Student: A tryptophan sits on a helix at the site this nanobody faces. What surrounds it? The target is a bacterial PIN domain nuclease: MNILLDTHTLIWFLEGSDNLSQIALQLIEDDKNTCHVSIVSIWEIAIKVSLKKMEMKIPFEKLSLLIWENGFQILPIEFSHTLKLISLPFHHNDPFDRLLITQSIVENMYIISKDSSFKLYDVRQLW

The starting nanobody is: QVQLQESGGGLVQPGGSLRLSCAASGRTDSIRSVSWFRQAPGKEREFVATANWKRDGGFYADSVQGRFTVSRDNAKNTVYLQMNSLKPEDTAVYYCAIRKSLRALDDYYYWGQGTQVTVSS

Predicted starting complex, target first:
Amino acid sequence: MNILLDTHTLIWFLEGSDNLSQIALQLIEDDKNTCHVSIVSIWEIAIKVSLKKMEMKIPFEKLSLLIWENGFQILPIEFSHTLKLISLPFHHNDPFDRLLITQSIVENMYIISKDSSFKLYDVRQLW
Amino acid sequence: QVQLQESGGGLVQPGGSLRLSCAASGRTDSIRSVSWFRQAPGKEREFVATANWKRDGGFYADSVQGRFTVSRDNAKNTVYLQMNSLKPEDTAVYYCAIRKSLRALDDYYYWGQGTQVTVSS
Repeated sequence: MNILLDTHTLIWFLEGSDNLSQIALQLIEDDKNTCHVSIVSIWEIAIKVSLKKMEMKIPFEKLSLLIWENGFQILPIEFSHTLKLISLPFHHNDPFDRLLITQSIVENMYIISKDSSFKLYDVRQLW
Repeated sequence: QVQLQESGGGLVQPGGSLRLSCAASGRTDSIRSVSWFRQAPGKEREFVATANWKRDGGFYADSVQGRFTVSRDNAKNTVYLQMNSLKPEDTAVYYCAIRKSLRALDDYYYWGQGTQVTVSS
């Protein structure tokens, strides 16, 4: 499967957090799956760290290496993702989540997220 | 449970090339990446490069970017470090390593024994 990790899923996986569900952990560790991390999630983390609204156990400068070491692919933003956002129903206000949702739809990926807001969208959510 | 063995070190002139090998044996089915480190006398061990076990390409320290290349041979469970345009500053013992857990921070726990690289005229 092609799987998109949301921002919290990425952080919880890399930090070894118990907040990650067993299903999510099994899916991420299964070599048959291709896991993707959106540049949107990296941007969200950078913003929150720069504003001192997020404390991480992982130094920000190590994220790219840890993503590479786990075999995760960084998913860039394409014009088609932003185009899809125009027609996306406005069920909640988080701009990072909304762009992740469009990427999941456009790229035909499953998304691993605990966030119940995602159920309001036509996404293939796993947790 | 995983054993790593480096080979291919030696003495080389500045501007020369060497290829290091890191052979993995034992429980290799969970390996996702193999990293290269080096340690010069009196210095801390430093990161050099990482090869992904399943994907092409590599991740490199700034000091070696464009001169070093990682590759793999899955049939031999081996990762290579091709070192070109070698400088005296590259003189070190080179180690390969893997993380104990793919989720854990900063703990490389399976280490090879190291191979000496000496760049001298």

Tutor: That is target Trp68, near Leu65 and Glu69, with another patch around Phe13 and Leu14. Numbering runs sequentially along each chain, without an antibody scheme. Every structure and binding effect here is computed, and none is measured.

Student: Binder Arg103, in CDR3, hydrogen-bonds to the backbone of target Trp12, Phe13 and Ser17 and lies against Phe13, Gly16 and Leu25. Is Arg103→Tyr favourable for binding?

Tutor: It is predicted to be unfavourable. Tyrosine keeps only the Gly16 contact. Its single hydroxyl probably cannot replace arginine's spread of hydrogen-bond donors.

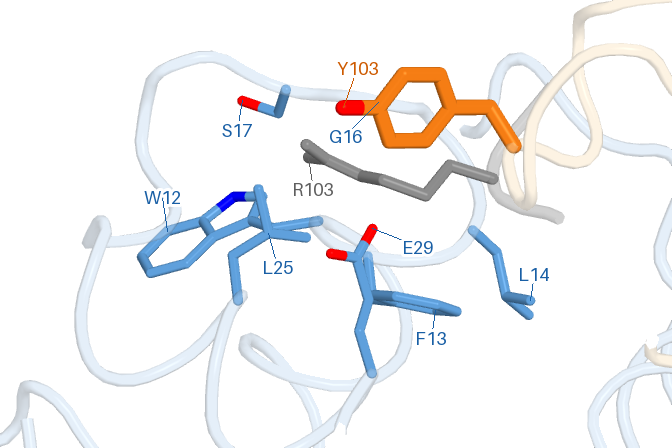
Arg103→Tyr, with the old side chain gray, the new one orange and target residues, including Trp12, Phe13 and Ser17, blue. These views use one predicted model apiece and draw its polar contacts as dashes; a bond that most other predictions lack is treated as absent in the text.

Student: Phe59 in CDR2 rests against target Ser64, Leu65 and Trp68. Would Phe59→Ser hurt binding?

Tutor: Yes, it's predicted to hurt. No reliable pose emerges, so the new contacts are unknown. Serine is probably too small and polar to cover that surface.

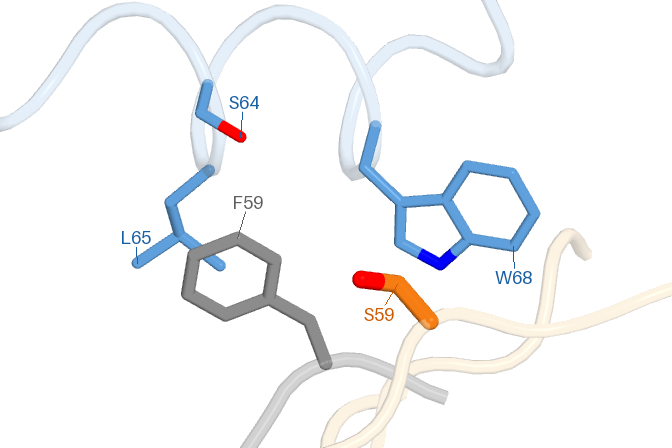
Phe59→Ser beside target Ser64, Leu65 and Trp68.

Student: Arg32 in CDR1 pairs with target Asp31 and bonds to the backbone of Ile28, Glu29 and Asn70. Asn52 in CDR2 bonds to Trp68's backbone, and Arg99 in CDR3 pairs with Glu69. How does Arg32→Met/Asn52→His/Arg99→Trp change binding?

Tutor: It erodes predicted binding, and the binder's placement becomes uncertain. Losing both salt bridges is a plausible cause, though no single replacement can be blamed.

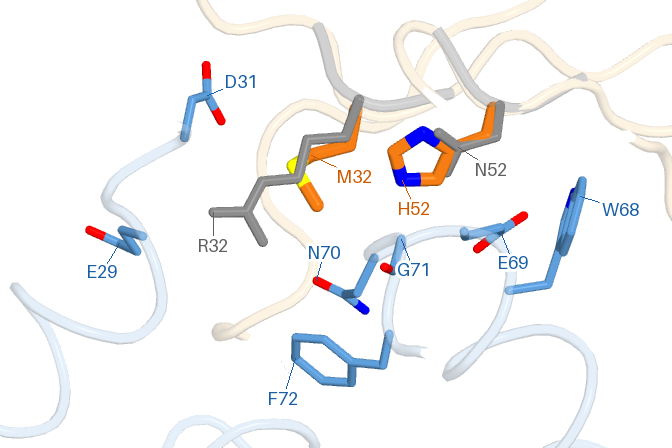
Arg32→Met/Asn52→His laid onto the earlier pose, near target Glu29, Asp31 and Trp68.

Student: Binder Asn52 also leans on target Trp68. Is Asn52→Lys alone favourable?

Tutor: Unfavourable, by prediction. Lysine keeps the Trp68 contacts and reaches Glu69, but binder Arg32 and Thr50 lose bonds to target Asn70 and Trp68, respectively. It may unsettle its neighbours.

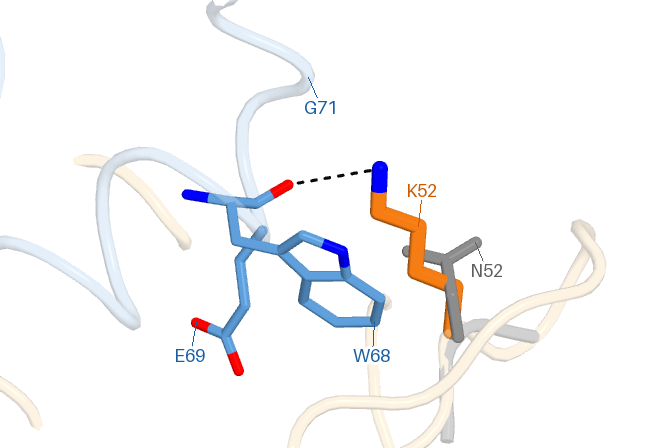
Asn52→Lys near target Trp68 and Glu69, with the old binder laid onto the new pose.

Student: Would Arg32→Asp, at the binder position paired with target Asp31, weaken the grip?

Tutor: Yes, that is expected. Aspartate finds no lasting contact, and binder Thr50 and Asn52 lose their bonds to Trp68. A short acid probably suits the target's acidic Glu29 and Asp31 poorly.

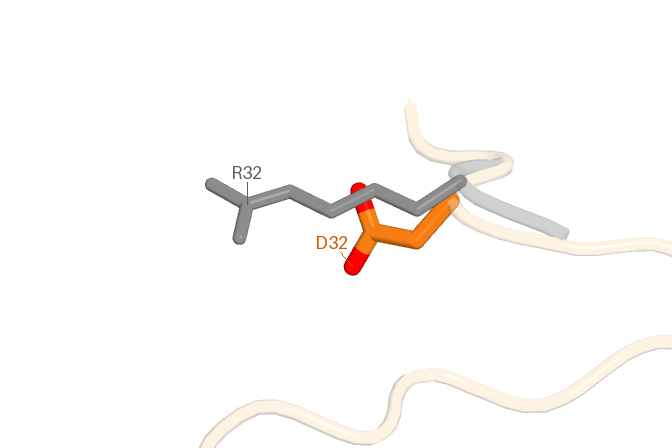
Arg32→Asp, with the old binder laid onto the new pose and no target residue close enough to draw.

Student: Asp106 in CDR3 has no stable partner on the target. What does Asp106→Val do?

Tutor: It leaves predicted binding about as is. Valine finds no partner either, which may explain it, although binder Leu105 gains contact with target Glu15. The starting sequence remains the working design.

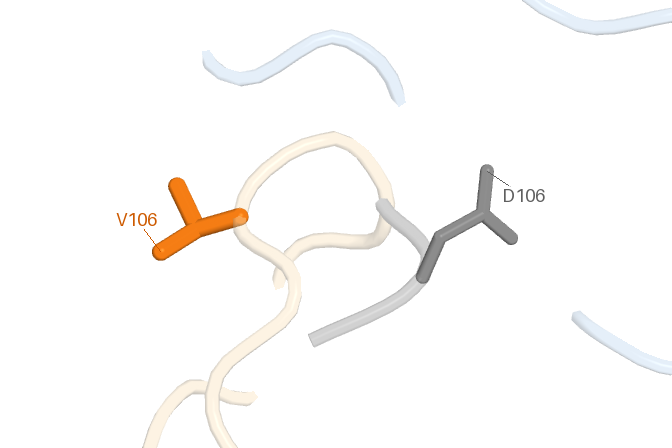
Asp106→Val, with the old binder laid onto the new pose and no target residue within drawing range.

Student: Binder Arg55 bonds to target Gly71's backbone and touches Gln73, Gly57 grazes Trp68, and Arg103 holds the backbone around Phe13. Is Arg55→Met/Gly57→Ser/Arg103→Ala favourable?

Tutor: The prediction is unfavourable. Met55 lies against Trp68, Gly71 and Gln73, Ser57 still grazes Trp68, and Ala103 only brushes Phe13 through Gly16. Losing Arg103's hydrogen bonds may contribute, as with tyrosine, but this variant doesn't isolate that.

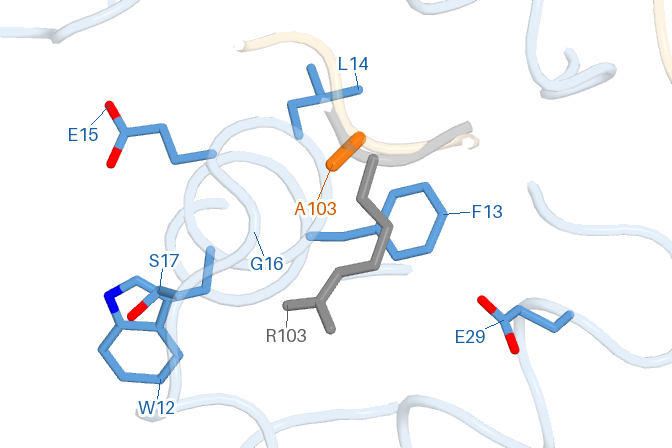
Arg103→Ala beside target Trp12 through Ser17.

Student: Binder Asn52 holds target Trp68, while in CDR3 Ala104 skims Leu14 and Leu105 meets Lys57 and Ile58. Would Asn52→Arg/Ala104→Gly/Leu105→Ile hurt?

Tutor: No, it's predicted to help, and this becomes the working design. Arg52 keeps the Trp68 contacts and adds Glu69, Gly104 bonds backbone to backbone with Leu14, and Ile105 touches Glu15 and Lys57. Binder Ser33 gains a bond to Glu69, while Arg32 loses its bonds to the target backbone. Glycine may let the loop approach more closely, but the credit belongs to the set. Lysine at 52 also reaches Glu69, so that contact alone seems insufficient.

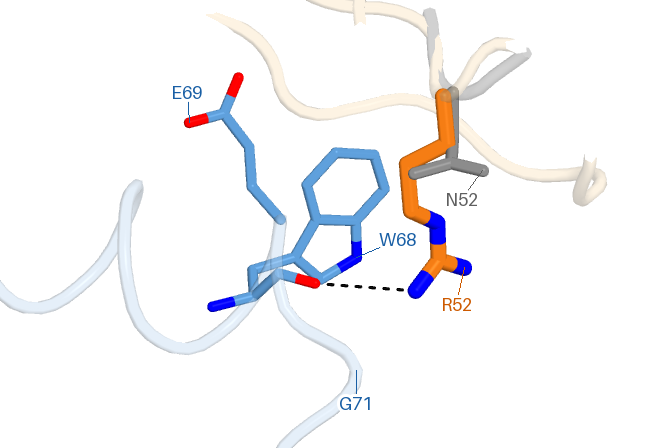
Asn52→Arg near target Trp68 and Glu69, with the old binder laid onto the new pose.

Student: In CDR2, Thr50 now nestles against target Leu65, Trp68 and Glu69, and Gly58 just reaches Trp68. How does Thr50→Arg/Gly58→Leu change binding?

Tutor: It erodes predicted binding severely, leaving no dependable pose. Both side chains grow, so crowding around Trp68 is a reasonable guess.

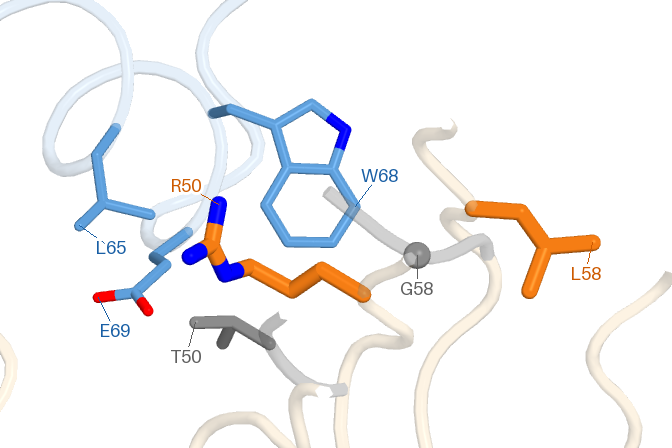
Thr50→Arg/Gly58→Leu beside target Leu65, Trp68 and Glu69.

Student: Binder Arg99 forms a salt bridge with target Glu69. Is Arg99→Asn favourable?

Tutor: Strongly unfavourable, as modelled. Asparagine makes no sustained contact, and binder Arg103 loses touch with target Leu25. The short, neutral amide apparently lacks the reach and charge that Glu69 needs.

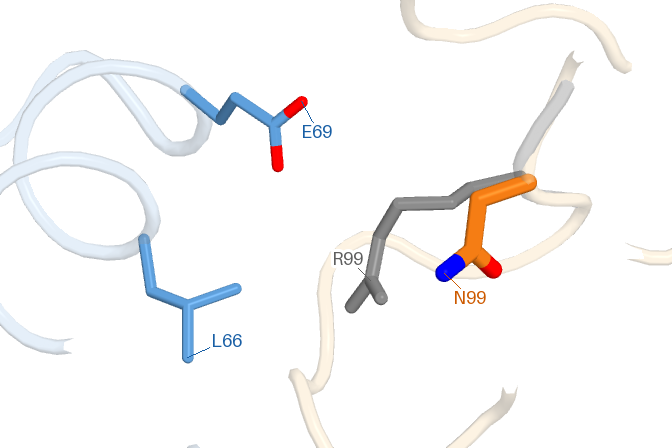
Arg99→Asn near target Leu66 and Glu69.

Student: Asp107 in CDR3 forms a salt bridge with target Lys62. Would Asp107→Asn hurt?

Tutor: No, it's expected to help, and it joins the working design. Asparagine gives up the bridge and gains no steady partner, so the contacts don't explain the improvement.

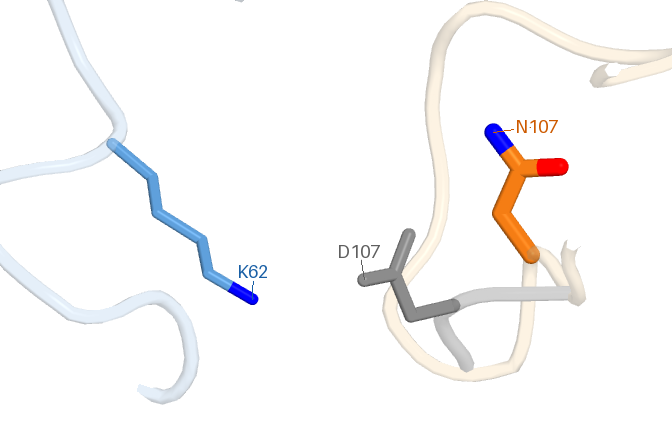
Asp107→Asn near target Lys62.

Student: Ser33 in CDR1 hydrogen-bonds to target Glu69. Leu102 in CDR3 lies against Glu69 and Asn70, its backbone bonding to Asn70. What does Ser33→Val/Leu102→Thr do?

Tutor: It sharply erodes computed binding. Valine touches Glu69 without a hydrogen bond, while threonine keeps the backbone bond and trades packing against Asn70 for another bond to it. The lost hydroxyl at 33, the lost bulk at 102, or both could be responsible.

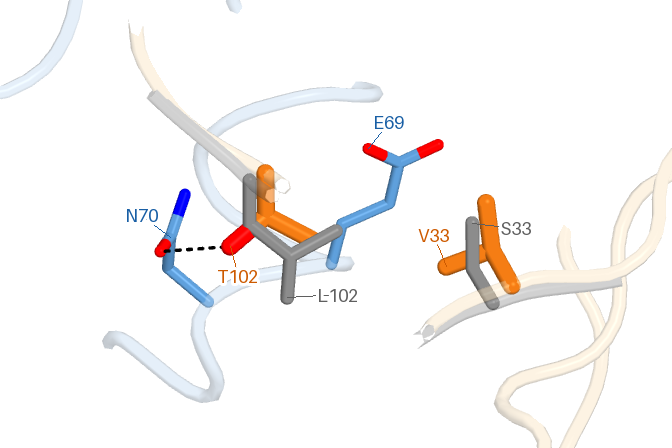
Ser33→Val/Leu102→Thr beside target Glu69 and Asn70.

Student: Binder Arg55 now only brushes target Asp31, Asn70 and Gly71, and Ile105 rests on Lys57. Is Arg55→Leu/Ile105→Phe favourable?

Tutor: Favourable, by prediction, and both enter the working design. Leu55 has no lasting contact, while Phe105 spreads across target Glu15, Lys57, Ile58 and Leu66. Binder Gly104 gains a bond to Phe13's backbone as Arg103 loses one. The ring plausibly fills that space better, though its effect isn't separated from Leu55's.

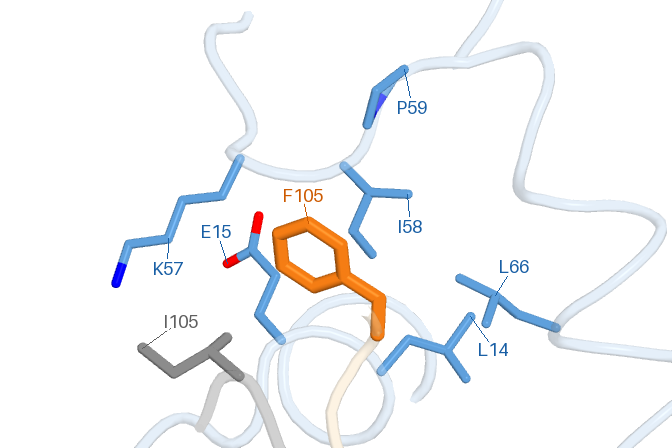
Ile105→Phe among target Glu15, Lys57, Ile58 and Leu66, with the old binder laid onto the new pose.

Student: Asp56 in CDR2 makes only glancing contact with target Trp68. Would Asp56→Phe hurt?

Tutor: Yes, it's predicted to hurt badly. Phenylalanine still only grazes Trp68, and binder Phe105 even gains a backbone bond to target Leu14. The contacts leave this loss unexplained.

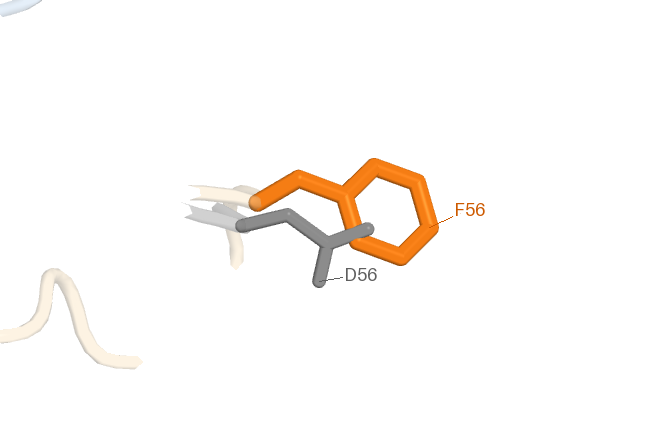
Asp56→Phe, with no target residue close enough to draw.

Student: Binder Arg52 holds target Trp68 and Glu69, Leu102 meets Glu69 and Asn70, and Phe105 spans Glu15, Lys57, Ile58 and Leu66. How does Arg52→Tyr/Leu102→Val/Phe105→Leu change binding?

Tutor: It greatly erodes predicted binding. Tyr52 touches Trp68 and Gly71 without the backbone bond, Val102 hardly reaches the target, and Leu105 keeps only Lys57 and Ile58. Binder Ser33's bond moves from Glu69's side chain to its backbone. Several losses probably add up.

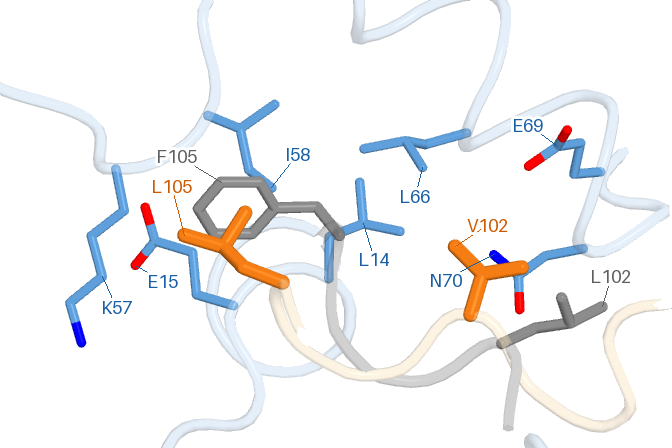
Leu102→Val/Phe105→Leu near target Lys57, Ile58, Leu66 and Asn70.

Student: Which design comes out best overall?

Tutor: The one carrying Asn52→Arg/Arg55→Leu/Ala104→Gly/Leu105→Phe/Asp107→Asn, predicted to bind far better than the start, with a confidently modelled interface: QVQLQESGGGLVQPGGSLRLSCAASGRTDSIRSVSWFRQAPGKEREFVATARWKLDGGFYADSVQGRFTVSRDNAKNTVYLQMNSLKPEDTAVYYCAIRKSLRGFDNYYYWGQGTQVTVSS

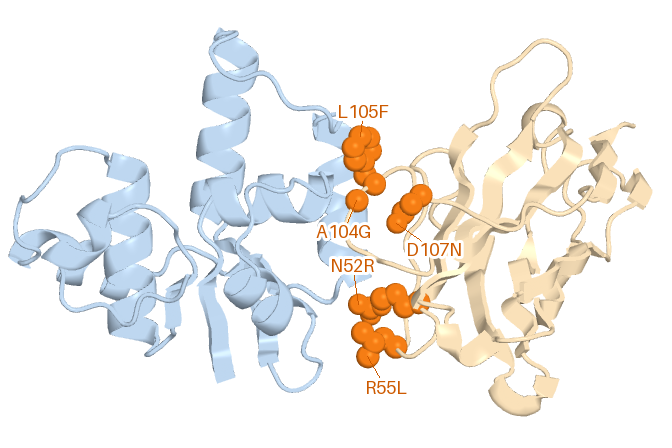
The final complex, with the target pale blue, the binder pale orange and the side chains that differ from the start as orange spheres.

Student: So what does this target want from a binder?

Tutor: The predictions favour surrounding target Glu69 with a long positive side chain at binder position 99, a small hydrogen-bond donor at 33 and leucine at 102. Target Leu65 and Trp68 suit a cover of aromatic Phe47 and Phe59, compact Thr50 and long Arg52.

In CDR3, they favour Arg103 bonding to the target backbone, Gly104 lying close to Phe13 and Leu14, and a broad ring at 105 reaching Ile58 and Leu66. Neutral asparagine is preferred at 107, and binder Asp106 pairs with target Lys62 in the final model. The preferences at 33, 50, 102, 104 and 105, and for arginine at 52, rest on combined replacements.

The predictions argue against removing Arg99, Arg103 or the ring at 59, and against aspartate at 32, lysine at 52, phenylalanine at 56, or added bulk at 50 and 58 together.